Interviewer: A tryptophan in a loop marks this site on the target, a restriction endonuclease type IV Mrr domain-containing protein from Nostocales. The binder is a nanobody, with residues numbered sequentially along the chain rather than by an antibody scheme.

The target sequence, possibly a single domain, is: MMLVGQLRQYGFQAKTEVKFNGGYADIYTNWQGNTIIEIKKYLTRKTIYEAFGQLNLYSRGGDYKLVIAGFNPSDPNEQESSLRIASIVEQDGRVQVLFIDANSSY

The starting nanobody is: QVQLVESGGGSVQAGGSLRLSCAASGQTSNIYTLGWFRQAPGKEREGVAALIKPFGGTYYADSVKGRFTVSLDNAKNTVYLQMNSLKPEDTALYYCAARRYVSFNLKGLRGADYWGQGTQVTVSA

How do they meet?

Designer: All structures and effects on binding here are computed predictions, not laboratory measurements. That tryptophan, the target's W31, meets the binder's P54 and F55 in CDR2, and F55 also touches target helix residues L3, L7 and Y10. In CDR3, V102 pairs backbone to backbone with the target's F99 and D101, while F104 rests against its M2, Q6 and I100. From CDR1, Y32 hydrogen-bonds to the target's V97 backbone.

Interviewer: The first step combines R100W and N105T in CDR3. What happens?

Designer: The pair comes out behind in the prediction, so the starting design stays. Tryptophan lies against the target's L83, which arginine only grazes. Threonine keeps contact with the target's S104 but loses asparagine's hydrogen bond to its backbone. That loss may matter, though the substitutions cannot be judged separately.

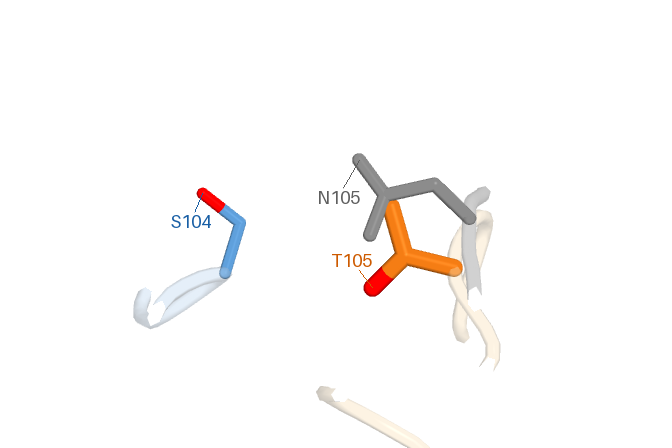
N105T beside the target's S104, with the old side chain gray, the new one orange and target residues blue. These views use one predicted model apiece and draw its polar contacts as dashes; the description keeps to bonds found in a majority of the models.

Interviewer: What about R99M, also in CDR3?

Designer: Predicted affinity rises, and this becomes the current lead. Methionine gives up arginine's salt bridge to the target's D101 but still touches that residue. The binder's S103 gains a hydrogen bond to the target's S104, and F104 replaces N105 in packing against it. Perhaps the salt bridge is worth less than a better-seated loop.

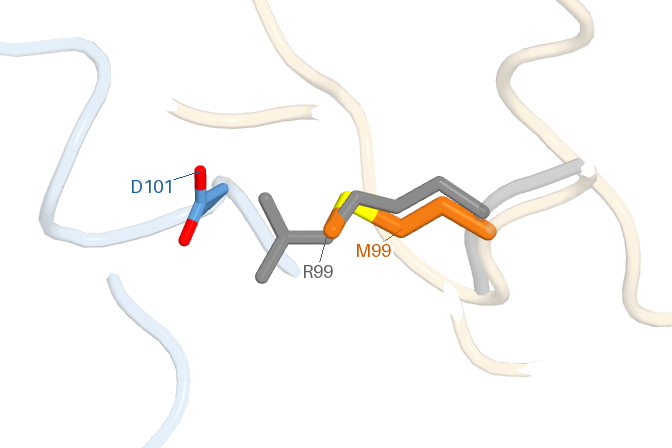
R99M and the target's D101.

Interviewer: And G57V in CDR2?

Designer: The prediction is essentially unchanged, and the current lead stays. Valine leans on the target's Y10, which glycine hardly reaches, and the binder's N105 regains its packing with the target's S104. The added contact brings no clear benefit here.

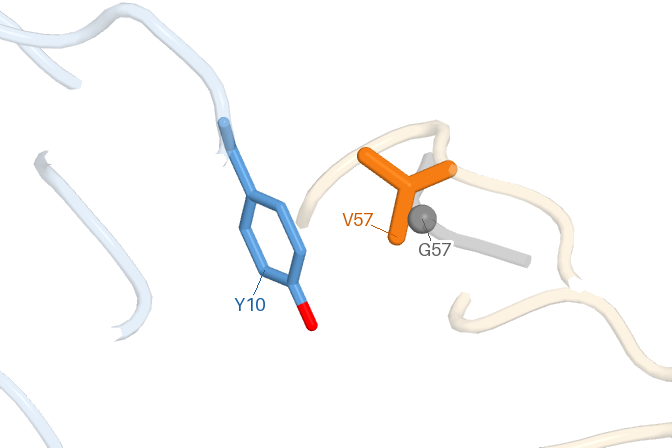
G57V next to the target's Y10.

Interviewer: How does G57W fare together with G108Y in CDR3?

Designer: It scores far below the current lead. The glycines only brush the target, G57 at Y10 and G108 at D101 and N103, and the variant has no reliable pose. Bulky rings could crowd the interface or distort loops that depend on glycine's flexibility, but either substitution could be responsible.

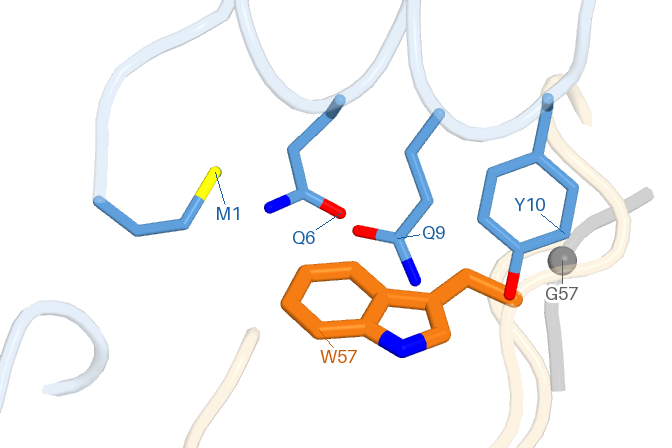
G57W with the target's M1, Q6, Q9 and Y10.

Interviewer: What does Y101A do in CDR3?

Designer: The modelled interface improves, and alanine joins M99 in the current lead. Tyrosine touches the target's N72, F99 and D101 and hydrogen-bonds to its Q79. Alanine gives up N72 and Q79, keeps the others and adds the target's I100. Nearby, N105 again packs against the target's S104, while S103 and F104 lose the contacts gained with R99M. A small side chain may let CDR3 settle closer to the target's strand.

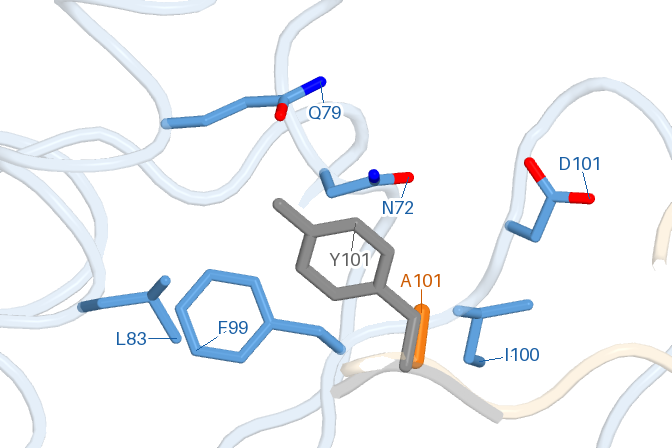
Y101A among the target's N72, Q79, L83, F99, I100 and D101.

Interviewer: Is there an effect from N30T in CDR1?

Designer: It scores level with the current lead and is not kept. Asparagine only skims the target's L83, and threonine has no consistent contact, as expected for a position at the margin.

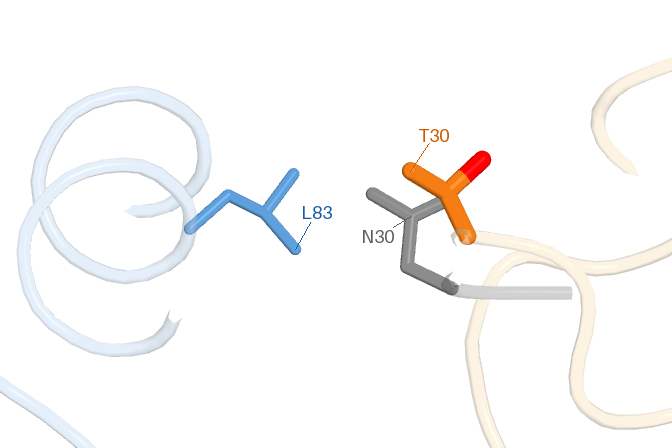
N30T near the target's L83.

Interviewer: Back in CDR3, what about F104I?

Designer: Predicted affinity falls sharply. Isoleucine still meets the target's M2 and Q6, keeps a backbone hydrogen bond to its S104 and adds packing there. But it loses the target's I100, and the binder's I52 leaves the target's Y10. A shorter, branched side chain probably cannot fill the space between helix and strand as the flat ring does.

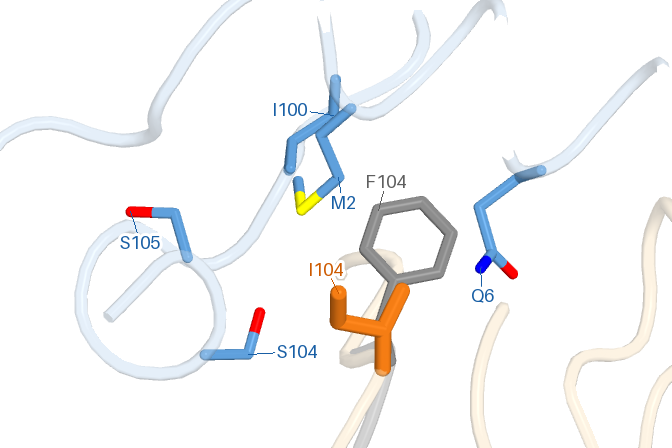
F104I with the target's M2, Q6, I100, S104 and S105.

Interviewer: F55Y adds a hydroxyl in CDR2. What follows?

Designer: The predicted effect is negative. Phenylalanine nestles among the target's L3, L7, W31 and L98. Tyrosine keeps W31 but trades the leucines for Y10 and Q6, hydrogen-bonding to the latter. The binder's T58 gains a backbone hydrogen bond to the target's Y10, while I52 loses that residue. The hydroxyl seems to pull the ring out of a hydrophobic pocket, at a cost the new bonds do not repay.

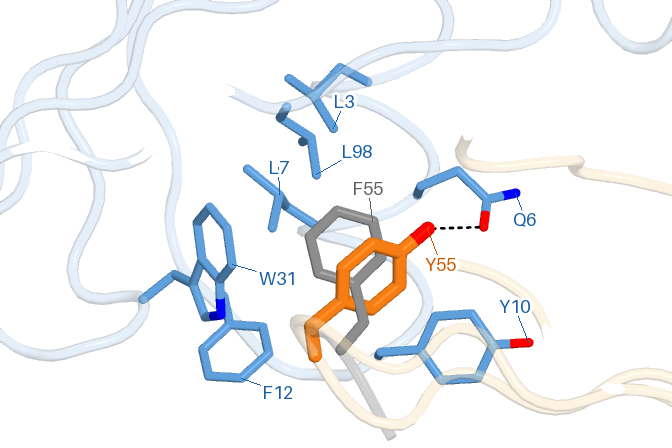
F55Y amid the target's L3, Q6, L7, Y10, F12, W31 and L98.

Interviewer: And I52W in the same loop?

Designer: The modelled interface deteriorates badly. Isoleucine touches the target's Y10, whereas tryptophan meets its Q6. The binder's F55 also picks up Q6, and P54 loses its backbone hydrogen bond to the target's W31. The large ring appears to push CDR2 out of position.

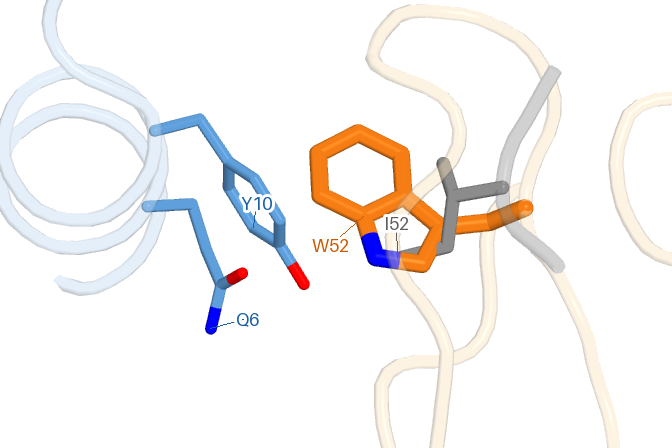
I52W with the target's Q6 and Y10.

Interviewer: What comes of pairing N30G with G108R?

Designer: That comes out far behind in the prediction. Glycine at 30 makes no lasting contact. Arginine at 108 reaches the target's N103 and forms a salt bridge with its D101. However, the binder's R100 loses a salt bridge to the target's E80 that the current lead has, and F104 loses both the target's I100 and the backbone hydrogen bond to its S104. This suggests a displaced CDR3, though neither substitution is isolated.

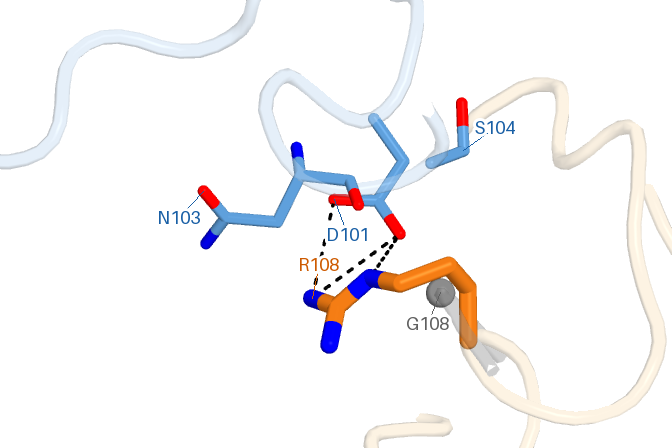
G108R beside the target's D101, N103 and S104.

Interviewer: What if the binder's charge is reversed with R100E?

Designer: Predicted affinity falls steeply. Arginine pairs with the target's E80, and with glutamate no dependable pose emerges. Replacing an attraction with two neighbouring negative charges is a plausible cause.

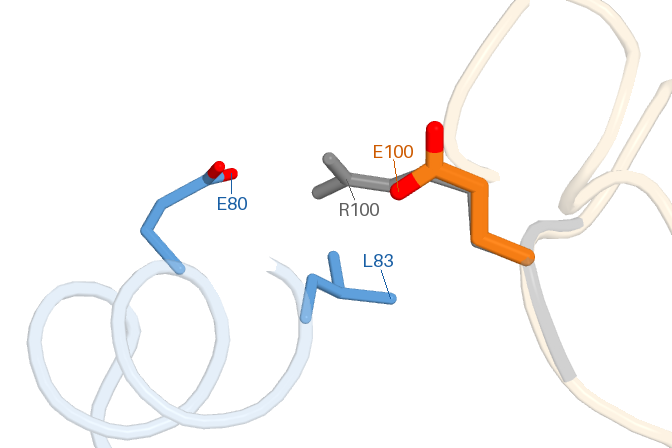
R100E laid onto the earlier design's pose, with the target's E80 and L83.

Interviewer: How about A101K next door?

Designer: It scores below the current lead. Lysine keeps the target's F99 and D101 but swaps I100 for N72, much like the original tyrosine. It forms no salt bridge with D101, and the binder's R100 loses its own with the target's E80. Both larger residues trail alanine, which suggests that space is limited.

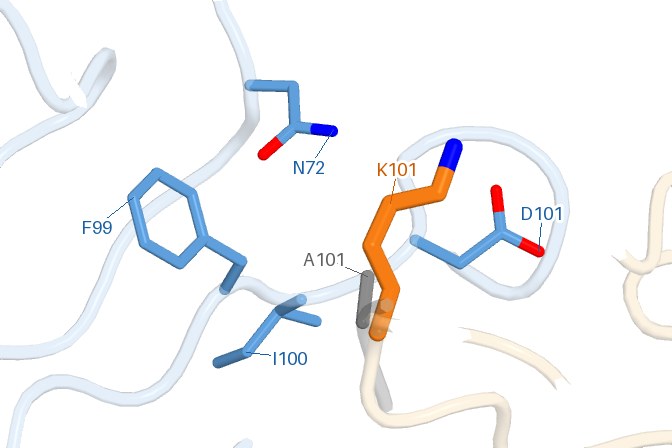
A101K with the target's N72, F99, I100 and D101.

Interviewer: What happens when N30T and G57V come together?

Designer: The pair comes out ahead in the prediction, and both enter the current lead. Threonine again has no stable contact, while valine rests on the target's Y10. The binder's I52 leaves Y10, and F55 leaves the target's L3. Each substitution was neutral alone, although G57V was tried before Y101A arrived. Valine supplies the new contact, but that does not fully explain the gain.

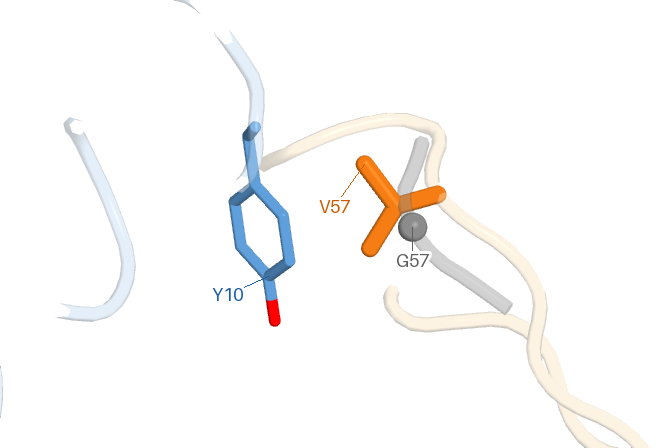
G57V against the target's Y10.

Interviewer: And F55L combined with R100F?

Designer: The predicted effect is strongly negative. The binder's F55 now touches the target's L7, Y10, W31 and L98, and leucine retains only W31. At 100, phenylalanine gives up the salt bridge to the target's E80 and the contact with its L83, merely grazing its F99. Both loops lose contacts, so the cost cannot be assigned to one.

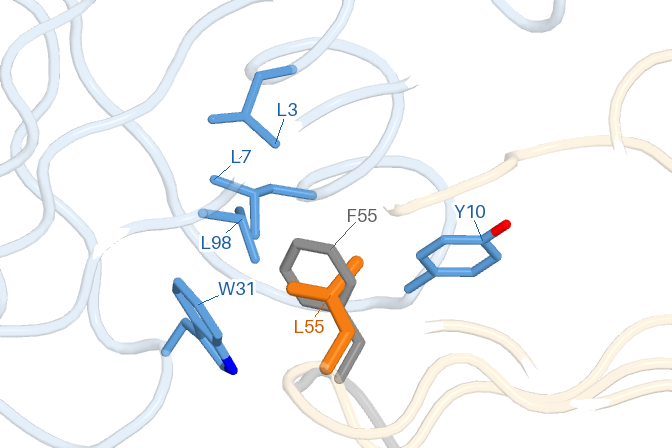
F55L with the target's L3, L7, Y10, W31 and L98.

Interviewer: What does F55I do on its own?

Designer: It scores far below the current lead. With phenylalanine gone from the pocket around the target's W31, the binder has no convincing pose. Isoleucine is hydrophobic too, so the ring's size and flat shape probably matter. With the tyrosine result, that points to an aromatic ring without a polar tip.

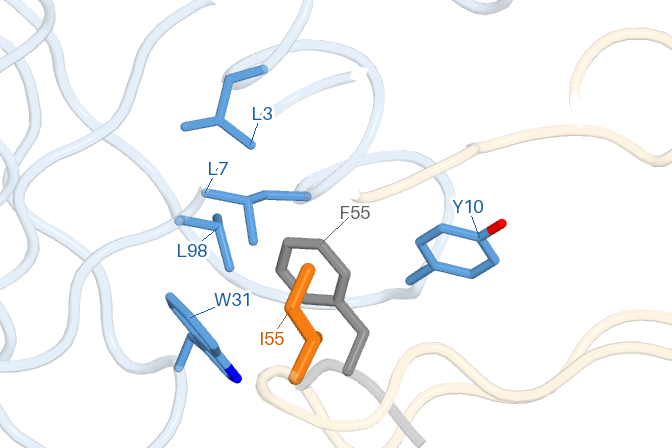
F55I among the target's L3, L7, Y10, W31 and L98.

Interviewer: S103T adds a methyl group in CDR3. How does that go?

Designer: The modelled interface deteriorates. Both serine and threonine make only glancing contact with the target's D101 and S104. The binder's Y59 gains a hydrogen bond to the target's Y10, but F104 loses its backbone hydrogen bond to the target's S104. The branch may act indirectly, by altering the loop's shape.

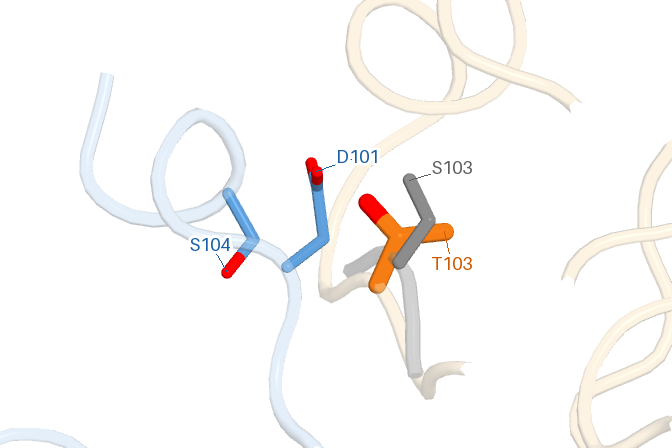
S103T near the target's D101 and S104.

Interviewer: And V102N?

Designer: Predicted affinity falls a long way, and no trustworthy pose remains. Valine lies against the target's L98 and I100 while its backbone pairs with the target's F99 and D101. Asparagine is polar and less inclined to form a strand, so it may undermine both packing and pairing.

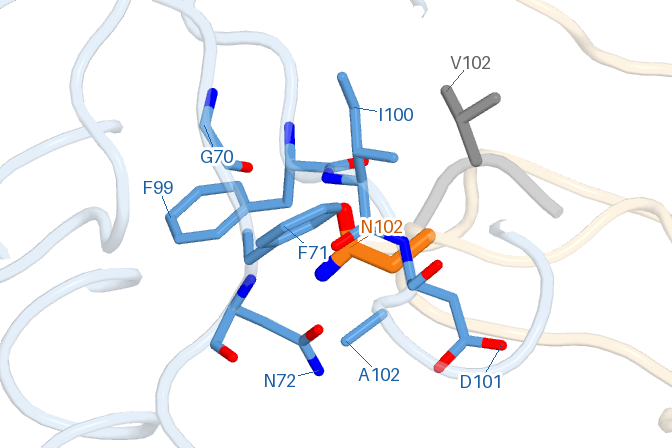
V102N laid onto the earlier design's pose, with the target's G70, F71, N72, F99, I100, D101 and A102.

Interviewer: What about R100H?

Designer: It comes out behind in the prediction. Histidine keeps contact with the target's L83 but loses the salt bridge to its E80. Being shorter and mostly uncharged, it is probably a poor substitute for arginine beside that acid.

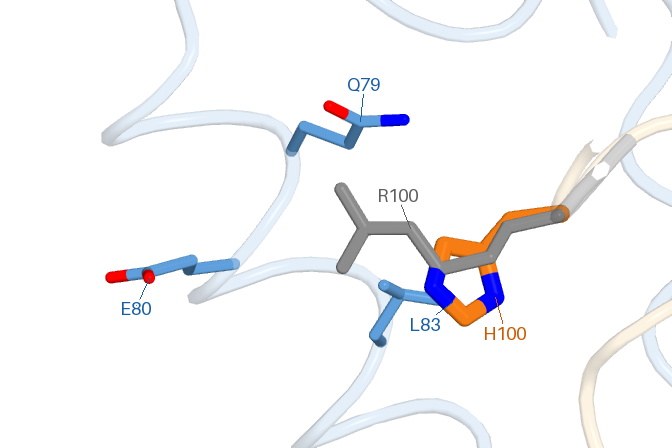
R100H with the target's Q79, E80 and L83.

Interviewer: Which design is best overall?

Designer: The one carrying N30T, G57V, R99M and Y101A. It scores far above the start, with a confidently predicted interface.

Its sequence is: QVQLVESGGGSVQAGGSLRLSCAASGQTSTIYTLGWFRQAPGKEREGVAALIKPFGVTYYADSVKGRFTVSLDNAKNTVYLQMNSLKPEDTALYYCAAMRAVSFNLKGLRGADYWGQGTQVTVSA

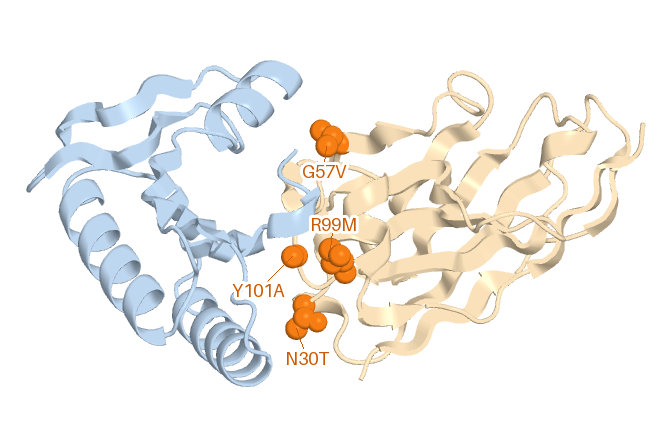
The whole final complex, with the target pale blue, the binder pale orange and side chains that differ from the start as orange spheres.

Interviewer: What does this target want from a binder?

Designer: The predictions favor hydrophobic anchors around a backbone pairing. The binder's V102 pairs with the target's strand and covers its L98 and I100. Phenylalanine suits binder position 55, by the target's L7, Y10, W31 and L98, and position 104, by its M2 and Q6. Arginine suits position 100, opposite the target's E80. Hydrogen bonds from the binder's Y32, P54 and N105 persist from start to finish.

Around that core, the predictions favor methionine at binder position 99, alanine at 101, serine at 103, and valine at 57 in company with threonine at 30. They disfavor isoleucine in place of either phenylalanine anchor, a hydroxyl at 55, tryptophan at 52, long side chains at 101, asparagine at 102 and, especially, a negative charge at 100. Large residues at 108 look risky, though they appear only in paired substitutions. A new salt bridge or hydrogen bond does not seem worth disturbing the anchors.